Ranking nanobody variants against a DUF4303 protein

The target is a DUF4303 domain-containing protein from Bacteroidota.

Target sequence: MIDLNKHTAEIKKFLNTSIERFQTENGKPNSIGIYSCSWAGWISINFNVNKSLTETANNCPDFEYVEFDLLEIPELQDEYETDNPEFKINDSIKTHDHELGDENFNQLIFEYLKPIVKEIKGNFESDFLLQMLDSNLAEEI

Starting nanobody, numbered sequentially rather than by an antibody scheme: QLQLVESGGGLVQAGGSMRLSCAASRNIAYVIMGWHRQAPGKQRELVAKIDRRGTDYADSVKGRFTISRDNTKNTVYLQMNSLKVEDTAVYYCAAAHIAGSWSYWGQGTQVTVSS

Computed backbone of the complex, before any changes:
């Protein structure tokens, strides 16, 4: 079992620090994409400066700056690779059945990340996209 | 931060073989790994890549080069057979979490094929 609540502060720090560094190096972005692979345990941050979300198809791989920074949570990947992965999110323990496929797990992590990204968005004036790898889960926050 | 270190380059005669290795500092099971090369005065070109879906090769090396990986060692290999003088270049290991983003690069290793 992994307790995702113990990683929330780390994720917030990563997002804030990466955005501040991007702004220092490249100027204010018009859009910021958080792109995550749930089963590999990483979160990337991606930026548009000159193009809109629509001009880049609401798709982080099409952004102007792709994989500008990346946070790895190796314990998440390690837990996913077990036969019966278990994750603590808030006060709930969630399990993943591998027979349901990676998209089911994407849904669990997407719902964990969404309130975090919404909080970070409050610190910035850019448009925010949250998107999961190989997934229909993509939402402008 | 993901770090990449190449090894195995050197001098080889045309028609010979050589194996390059790329050691990664982190688990690469879900990372897109690639070999690029740059000959003097030429643009860097993708030679081979490997991801979860399989492998892909530049036309100029198909049938002669094989990319592989050992996830237990976090290492990617490029087996180069039937080497030609035109294969002379600096070979770079590169990595991406997102297709097309080649965000991580090794220092390069020289391969020189003599006639």
């Amino acid at each position: 079992m992994i307790d995702l609540n113990k990683h929330t502060a780390e994720i917030k720090k990563f997002l804030n620090t990466s955005i501040e560094r991007f702004q220092t190096e490249n100027g204010k972005p018009n859009s910021i994409g958080i792109y995550s692979c749930s089963w590999a345990g990483w979160i990337s941050i991606n930026f548009n400066v000159n193009k809109s979300l629509t001009e880049t198809a609401n798709n982080c791989p099409d952004f102007e700056y792709v994989e500008f920074d990346l946070l790895e949570i190796p314990e998440l990947q390690d837990e996913y690779e077990t036969d019966n992965p278990e994750f603590k999110i808030n006060d709930s323990i969630k399990t993943h059945d591998h027979e349901l496929g990676d998209e089911n797990f994407n849904q669990l992590i997407f719902e964990y990340l969404k309130p975090i990204v919404k909080e970070i968005k409050g610190n910035f004036e850019s448009d925010f996209l949250l998107q999961m790898l190989d997934s229909n889960l993509a939402e402008e926050i | 931060q993901l770090q990449l270190v190449e090894s195995g380059g050197g001098l080889v005669q045309a028609g010979g073989s050589m194996r390059l290795s790329c050691a990664a500092s982190r688990n690469i099971a879900y990372v897109i790994m690639g070999w690029h090369r740059q000959a003097p005065g030429k643009q860097r070109e993708l030679v081979a890549k490997i991801d979860r879906r399989g492998t892909d090769y530049a036309d100029s090396v198909k049938g002669r080069f094989t990319i592989s990986r050992d996830n237990t060692k976090n290492t990617v290999y490029l087996q180069m057979n039937s080497l030609k003088v035109e294969d002379t270049a600096v070979y770079y290991c590169a990595a991406a979490h997102i297709a097309g983003s080649w965000s991580y690069w090794g220092q390069g290793t020289q391969v020189t094929v003599s006639s």

All structures and effects on binding described here are computed predictions, and none has been tested by experiment.

Q: The starting design is the current lead, and its N27, in CDR1, only grazes the target's Q77. What does the replacement N27L do?

A: The candidate ranks lower, so N27 stays. No reliable bound arrangement is predicted with leucine, and such a faint original contact does not explain why. Possibly a hydrophobic side chain suits this part of the loop less well than a small polar one.

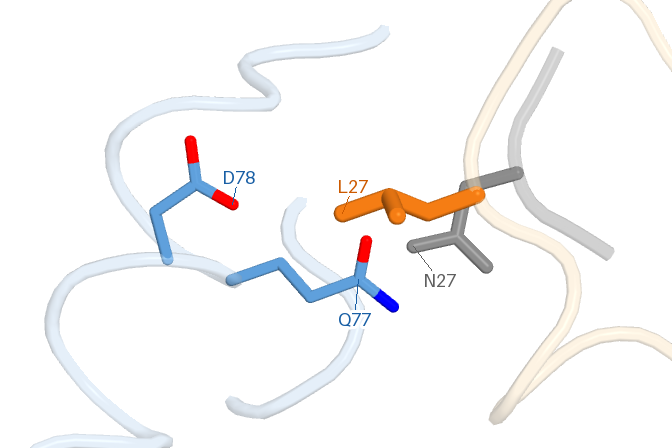
N27L is shown near target Q77 and D78, with the old side chain gray, the new one orange and the target's residues blue. Throughout, dashed lines are the polar contacts of just the one model drawn; the description keeps to bonds found in a majority of the models.

Q: The binder's R26 lies against target E72 and forms a salt bridge with it. Also in CDR1, Y30 rests on target W39, A40 and Q77, while Y104 in CDR3 hydrogen-bonds to target E67. How do R26H, Y30R and Y104F fare together?

A: Predicted binding is far weaker, and the current lead stands. The candidate cannot be placed on the target with confidence. Histidine gives up a dependable positive charge, arginine removes an aromatic ring from a partly hydrophobic patch, and phenylalanine lacks the hydrogen-bonding hydroxyl. Any of these could contribute.

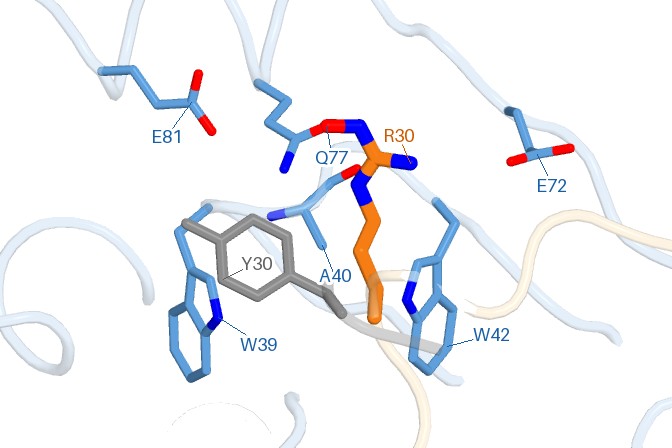
Y30R is shown with target W39, A40, W42, E72, Q77 and E81.

Q: In CDR3, A99 makes no lasting contact, while S101 sits against target V66 and hydrogen-bonds to target E67. What follows from A99P with S101H?

A: This candidate ranks higher and becomes the current lead. P99 brushes target L133, and H101 keeps the contact with V66 while hydrogen-bonding to the backbone of target P61. Elsewhere, binder Y30 now meets target E81 and binder S103 hydrogen-bonds to E67. In exchange, the binder's H97 and I98 lose their backbone hydrogen bonds to E67, and H97 stops packing against it.

Proline may stiffen the loop, and histidine can reach a partner too distant for serine, but neither replacement can be credited alone.

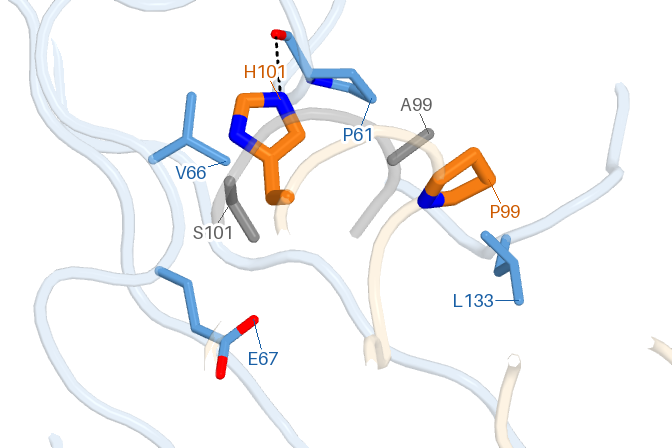
S101H and A99P are shown with target P61, V66, E67 and L133.

Q: H97 in CDR3 now lies against W42 and L70 on the target's strands, with a hydrogen bond to W42. What happens with H97N?

A: The replacement is expected to hurt greatly and is dropped. The prediction yields no convincing complex. Asparagine can still form hydrogen bonds, so the likely loss is the reach and broad, flat surface that let histidine cover the target's tryptophan and leucine.

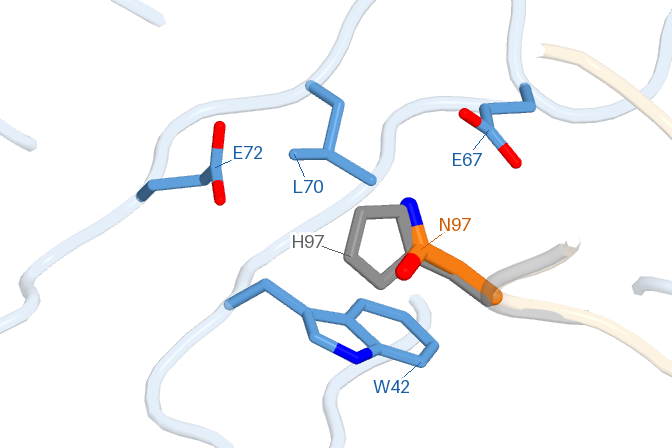
H97N, laid onto the earlier design's pose, is shown with target W42, E67, L70 and E72.

Q: R53 in CDR2 forms a salt bridge with D134 in a target loop. Where does R53H rank?

A: It ranks about the same, and the current lead keeps R53. Histidine only skims D134, while binder Y104 gains a hydrogen bond to target E67. The salt bridge may be worth little, as is common for ion pairs exposed to water, or the new bond may offset its loss.

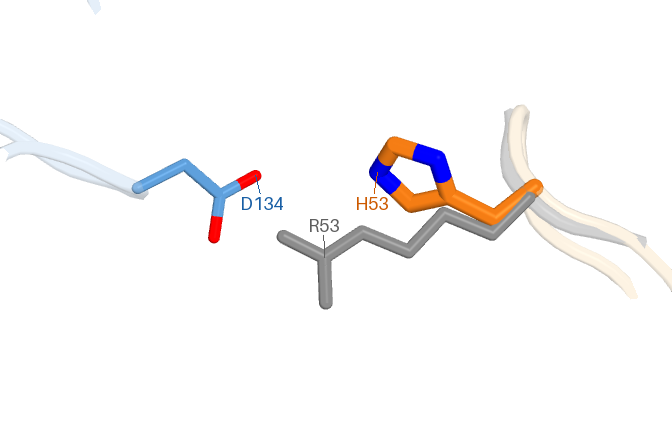
R53H is shown beside target D134.

Q: I98 in CDR3 nestles among the target's Y35, W42, P61 and V66. What is the effect of I98P?

A: The candidate ranks far worse, so isoleucine remains. There is no trustworthy bound structure to inspect. Proline probably fills this hydrophobic patch less well than the branched isoleucine, and it also restricts the backbone and removes an amide hydrogen. That the binder accepts proline at 99 evidently says little about the position next door.

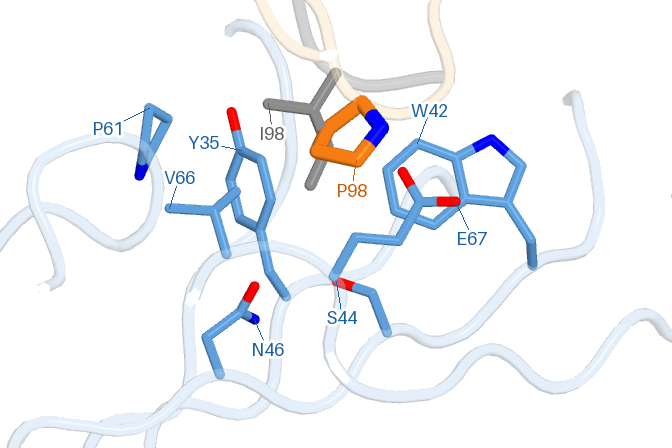
I98P, laid onto the earlier design's pose, is shown with target residues including Y35, W42, P61 and V66.

Q: A29 in CDR1 lightly touches Q77 and E81, in a helical part of the target. How does A29K compare?

A: Predicted binding is stronger, and K29 joins P99 and H101 in the current lead. The lysine lies along E81 and forms a salt bridge with it. Hydrogen bonds also appear from binder Y30 to E81 and from binder Y104 to target E67. Because this replacement comes alone, the gain belongs to it, probably because a long, positive side chain engages an acid that alanine could scarcely reach.

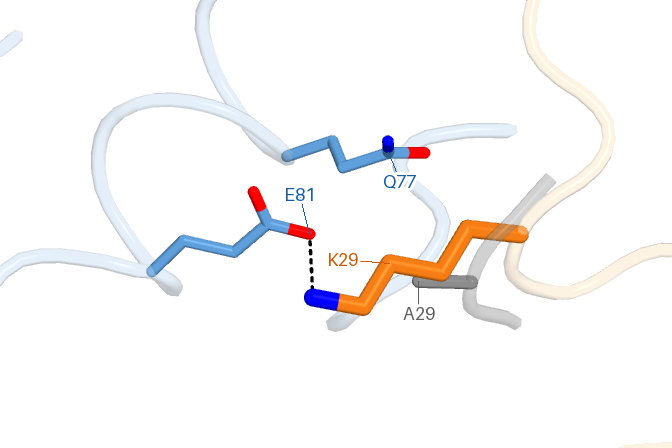
A29K is shown with target Q77 and E81.

Q: In the current lead, H97 contacts target W42, E67 and L70 and hydrogen-bonds to E67. What comes of H97A?

A: It ranks far lower and is set aside, with no dependable placement on the target. Alanine's methyl group offers little packing surface and no hydrogen bond. Taken with H97N, this suggests that position 97 needs a sizeable side chain able to serve both hydrophobic and polar neighbours.

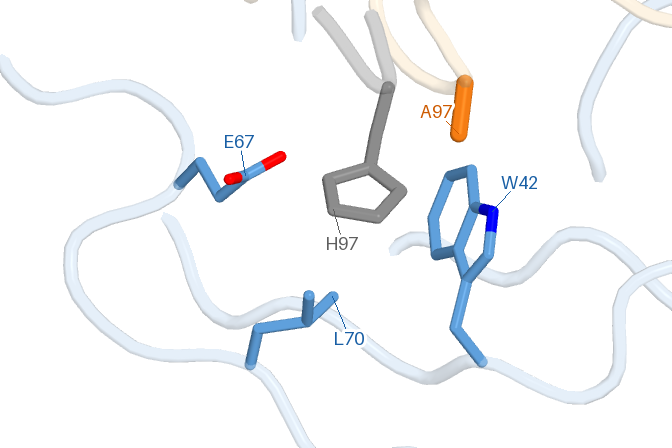
H97A is shown with target W42, E67 and L70.

Q: Binder R26 pairs with target E72. Binder Y30 covers target W39, A40, Q77 and E81, hydrogen-bonding to E81, and binder I98 sits on target Y35, P61 and V66. What do R26K, Y30W and I98S do together?

A: The combination is expected to hurt badly, and none of it is kept. How this candidate would sit on the target is unclear. Lysine preserves the charge with less reach, tryptophan is bulkier and lacks tyrosine's hydroxyl, and serine puts a small polar group on a hydrophobic patch. Each is a plausible cost, but their shares cannot be separated.

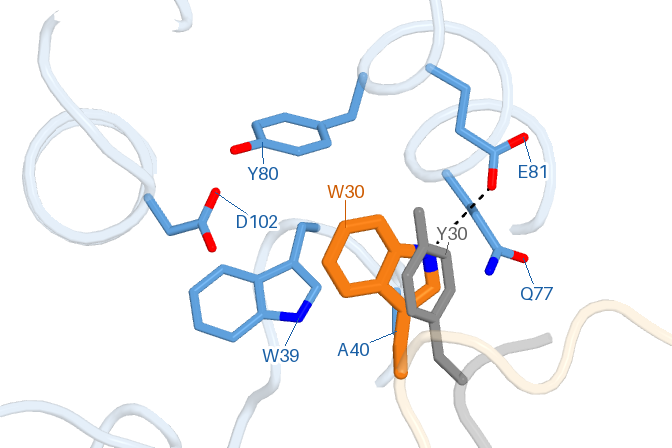
Y30W is shown with target W39, A40, Q77, Y80, E81 and D102.

Q: The binder's K29 makes its salt bridge with target E81, and its Y104 hydrogen-bonds to target E67. What about K29F with Y104L?

A: The pair ranks worse, leaving the current lead unchanged. Neither new side chain holds a contact with the target, and binder Y30 loses its hydrogen bond to E81. A new backbone hydrogen bond from binder L2 to target E72 apparently fails to compensate. The likely reason is that both replacements offer a hydrophobic group to an acid that had a charged or polar partner.

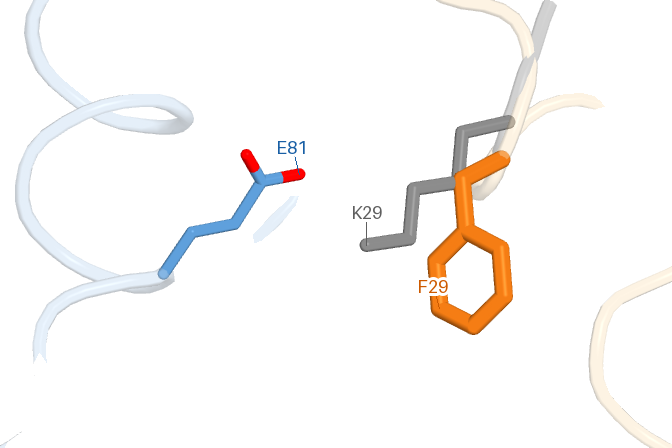
K29F is shown beside target E81.

Q: V31 in CDR1 and D51 in CDR2 have no persistent target contacts. Binder H97 still meets target W42, L70 and E67, with its hydrogen bond to E67. How does a candidate with V31F, D51S and H97R fare?

A: It ranks better, and all three replacements enter the current lead. R97 keeps the packing against W42 and L70 and forms salt bridges with target E67 and E72. Binder I98 gains contact with E67, while binder Y104 loses its hydrogen bond there. F31 and S51 make no steady contact.

Arginine seems well suited, with a long stem for the hydrophobic surface and a charged tip for the acids. Still, it is not tested alone. F31 might shape its loop, and D51S removes a negative charge from a binder facing an acidic site.

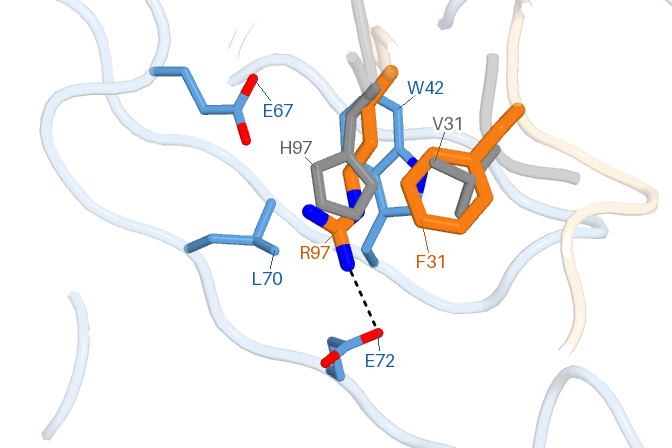
H97R and V31F are shown with target W42, E67, L70 and E72.

Q: Binder N27 still just reaches target Q77. R52 in CDR2 leans on target W39 and forms a salt bridge with target D102. What results from N27H with R52Y?

A: Predicted binding is weaker, and neither is carried forward. H27 touches Q77 as faintly as asparagine does, while Y52 leaves W39 and only brushes D102. Losing arginine's packing and charge is a reasonable explanation, although N27L shows that position 27 can matter despite its slight contact.

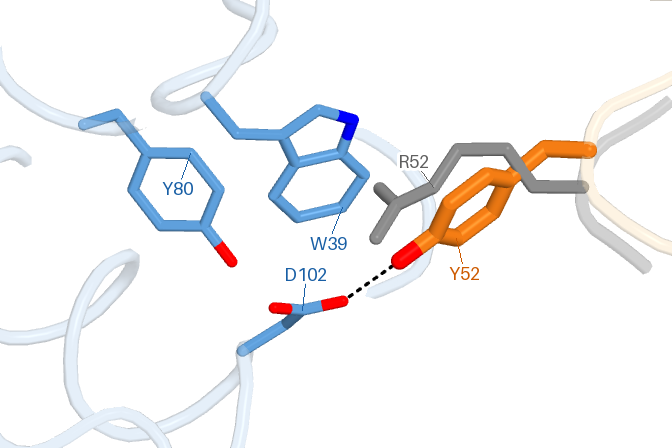
R52Y is shown with target W39, Y80 and D102.

Q: Like binder N27 beside target Q77, S103 in CDR3 makes only a glancing contact, with target E67. What do N27S and S103F change?

A: Predicted binding is essentially unchanged, and the current lead stays. S27 has no regular target partner, and F103 settles against E67. A phenyl ring offers a carboxylate little, so the added contact may bring no benefit, or the replacements may have small opposing effects.

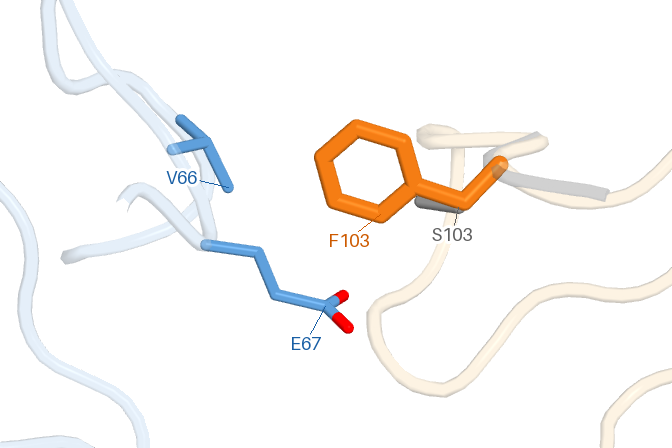
S103F is shown with target V66 and E67.

Q: Binder R52 engages target W39 and D102, and binder R53 pairs with target D134. Binder R97 lies over target W42 and L70 while bridging to E67 and E72. Where do R52N, R53Y and R97Y leave the design?

A: The candidate ranks far lower, so the arginines stay. No credible binding arrangement emerges. Stripping so much positive charge from a surface that faces acids is the probable cause. Since R53H made little difference earlier, positions 52 and 97 are the stronger suspects, though tyrosine at 53 could carry its own cost.

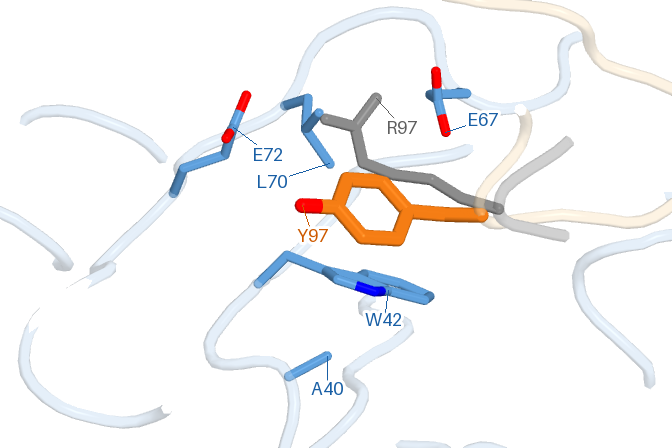
R97Y is shown with target A40, W42, E67, L70 and E72.

Q: Along CDR3, R97 holds those same contacts, I98 fits against target Y35, W42, P61, V66 and E67, and P99 rests on target L133. What is expected of R97Y, I98P and P99V?

A: Together they are expected to hurt severely, and the current lead is retained. The modelled complex is too uncertain to read for contacts. I98P was very damaging alone in an earlier design and may suffice here, while losing the charge at 97 and the rigidity at 99 could add to the harm.

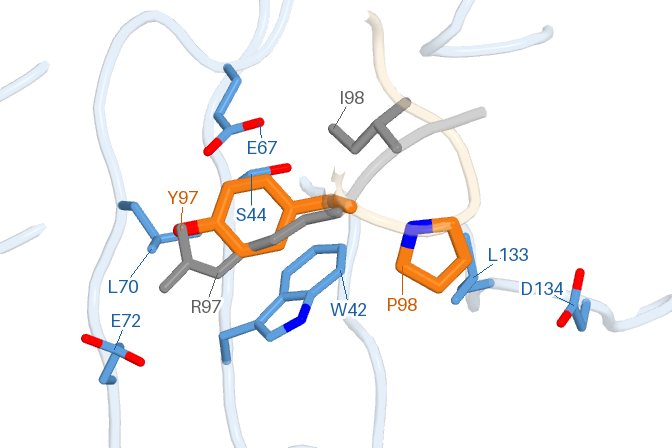
R97Y and I98P, laid onto the earlier design's pose, are shown with target residues including W42, E67, L70, E72 and L133.

The best design overall carries A29K, V31F, D51S, H97R, A99P and S101H. It ranks far better than the start, and its interface is predicted with moderate confidence.

Final sequence: QLQLVESGGGLVQAGGSMRLSCAASRNIKYFIMGWHRQAPGKQRELVAKISRRGTDYADSVKGRFTISRDNTKNTVYLQMNSLKVEDTAVYYCAAARIPGHWSYWGQGTQVTVSS

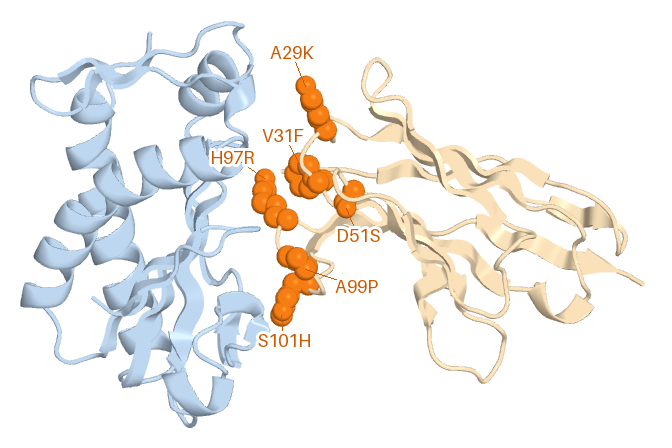
The whole final complex is shown with the target pale blue, the binder pale orange and the side chains that differ from the start as orange spheres.

Against this target, the predictions favor a binder that covers a hydrophobic patch and meets the surrounding acids with long, positive side chains. In CDR3, that means a large residue at 97, with arginine spanning target W42 and L70 to reach E67 and E72, and a branched hydrophobic isoleucine at 98 against target Y35, W42, P61 and V66. Binder P99 and H101 are favored as a pair, meeting target L133 and the P61 backbone respectively.

In CDR1, the predictions favor positive charges at 26 and 29 for target E72 and E81, and tyrosine at 30 to pack against target W39 and hydrogen-bond to E81. In CDR2, arginine at 52 suits target W39 and D102, while position 53 appears more forgiving. They argue against shrinking residue 97, placing proline at 98 or leucine at 27, and trading several of the acids' charged or polar partners for hydrophobic side chains.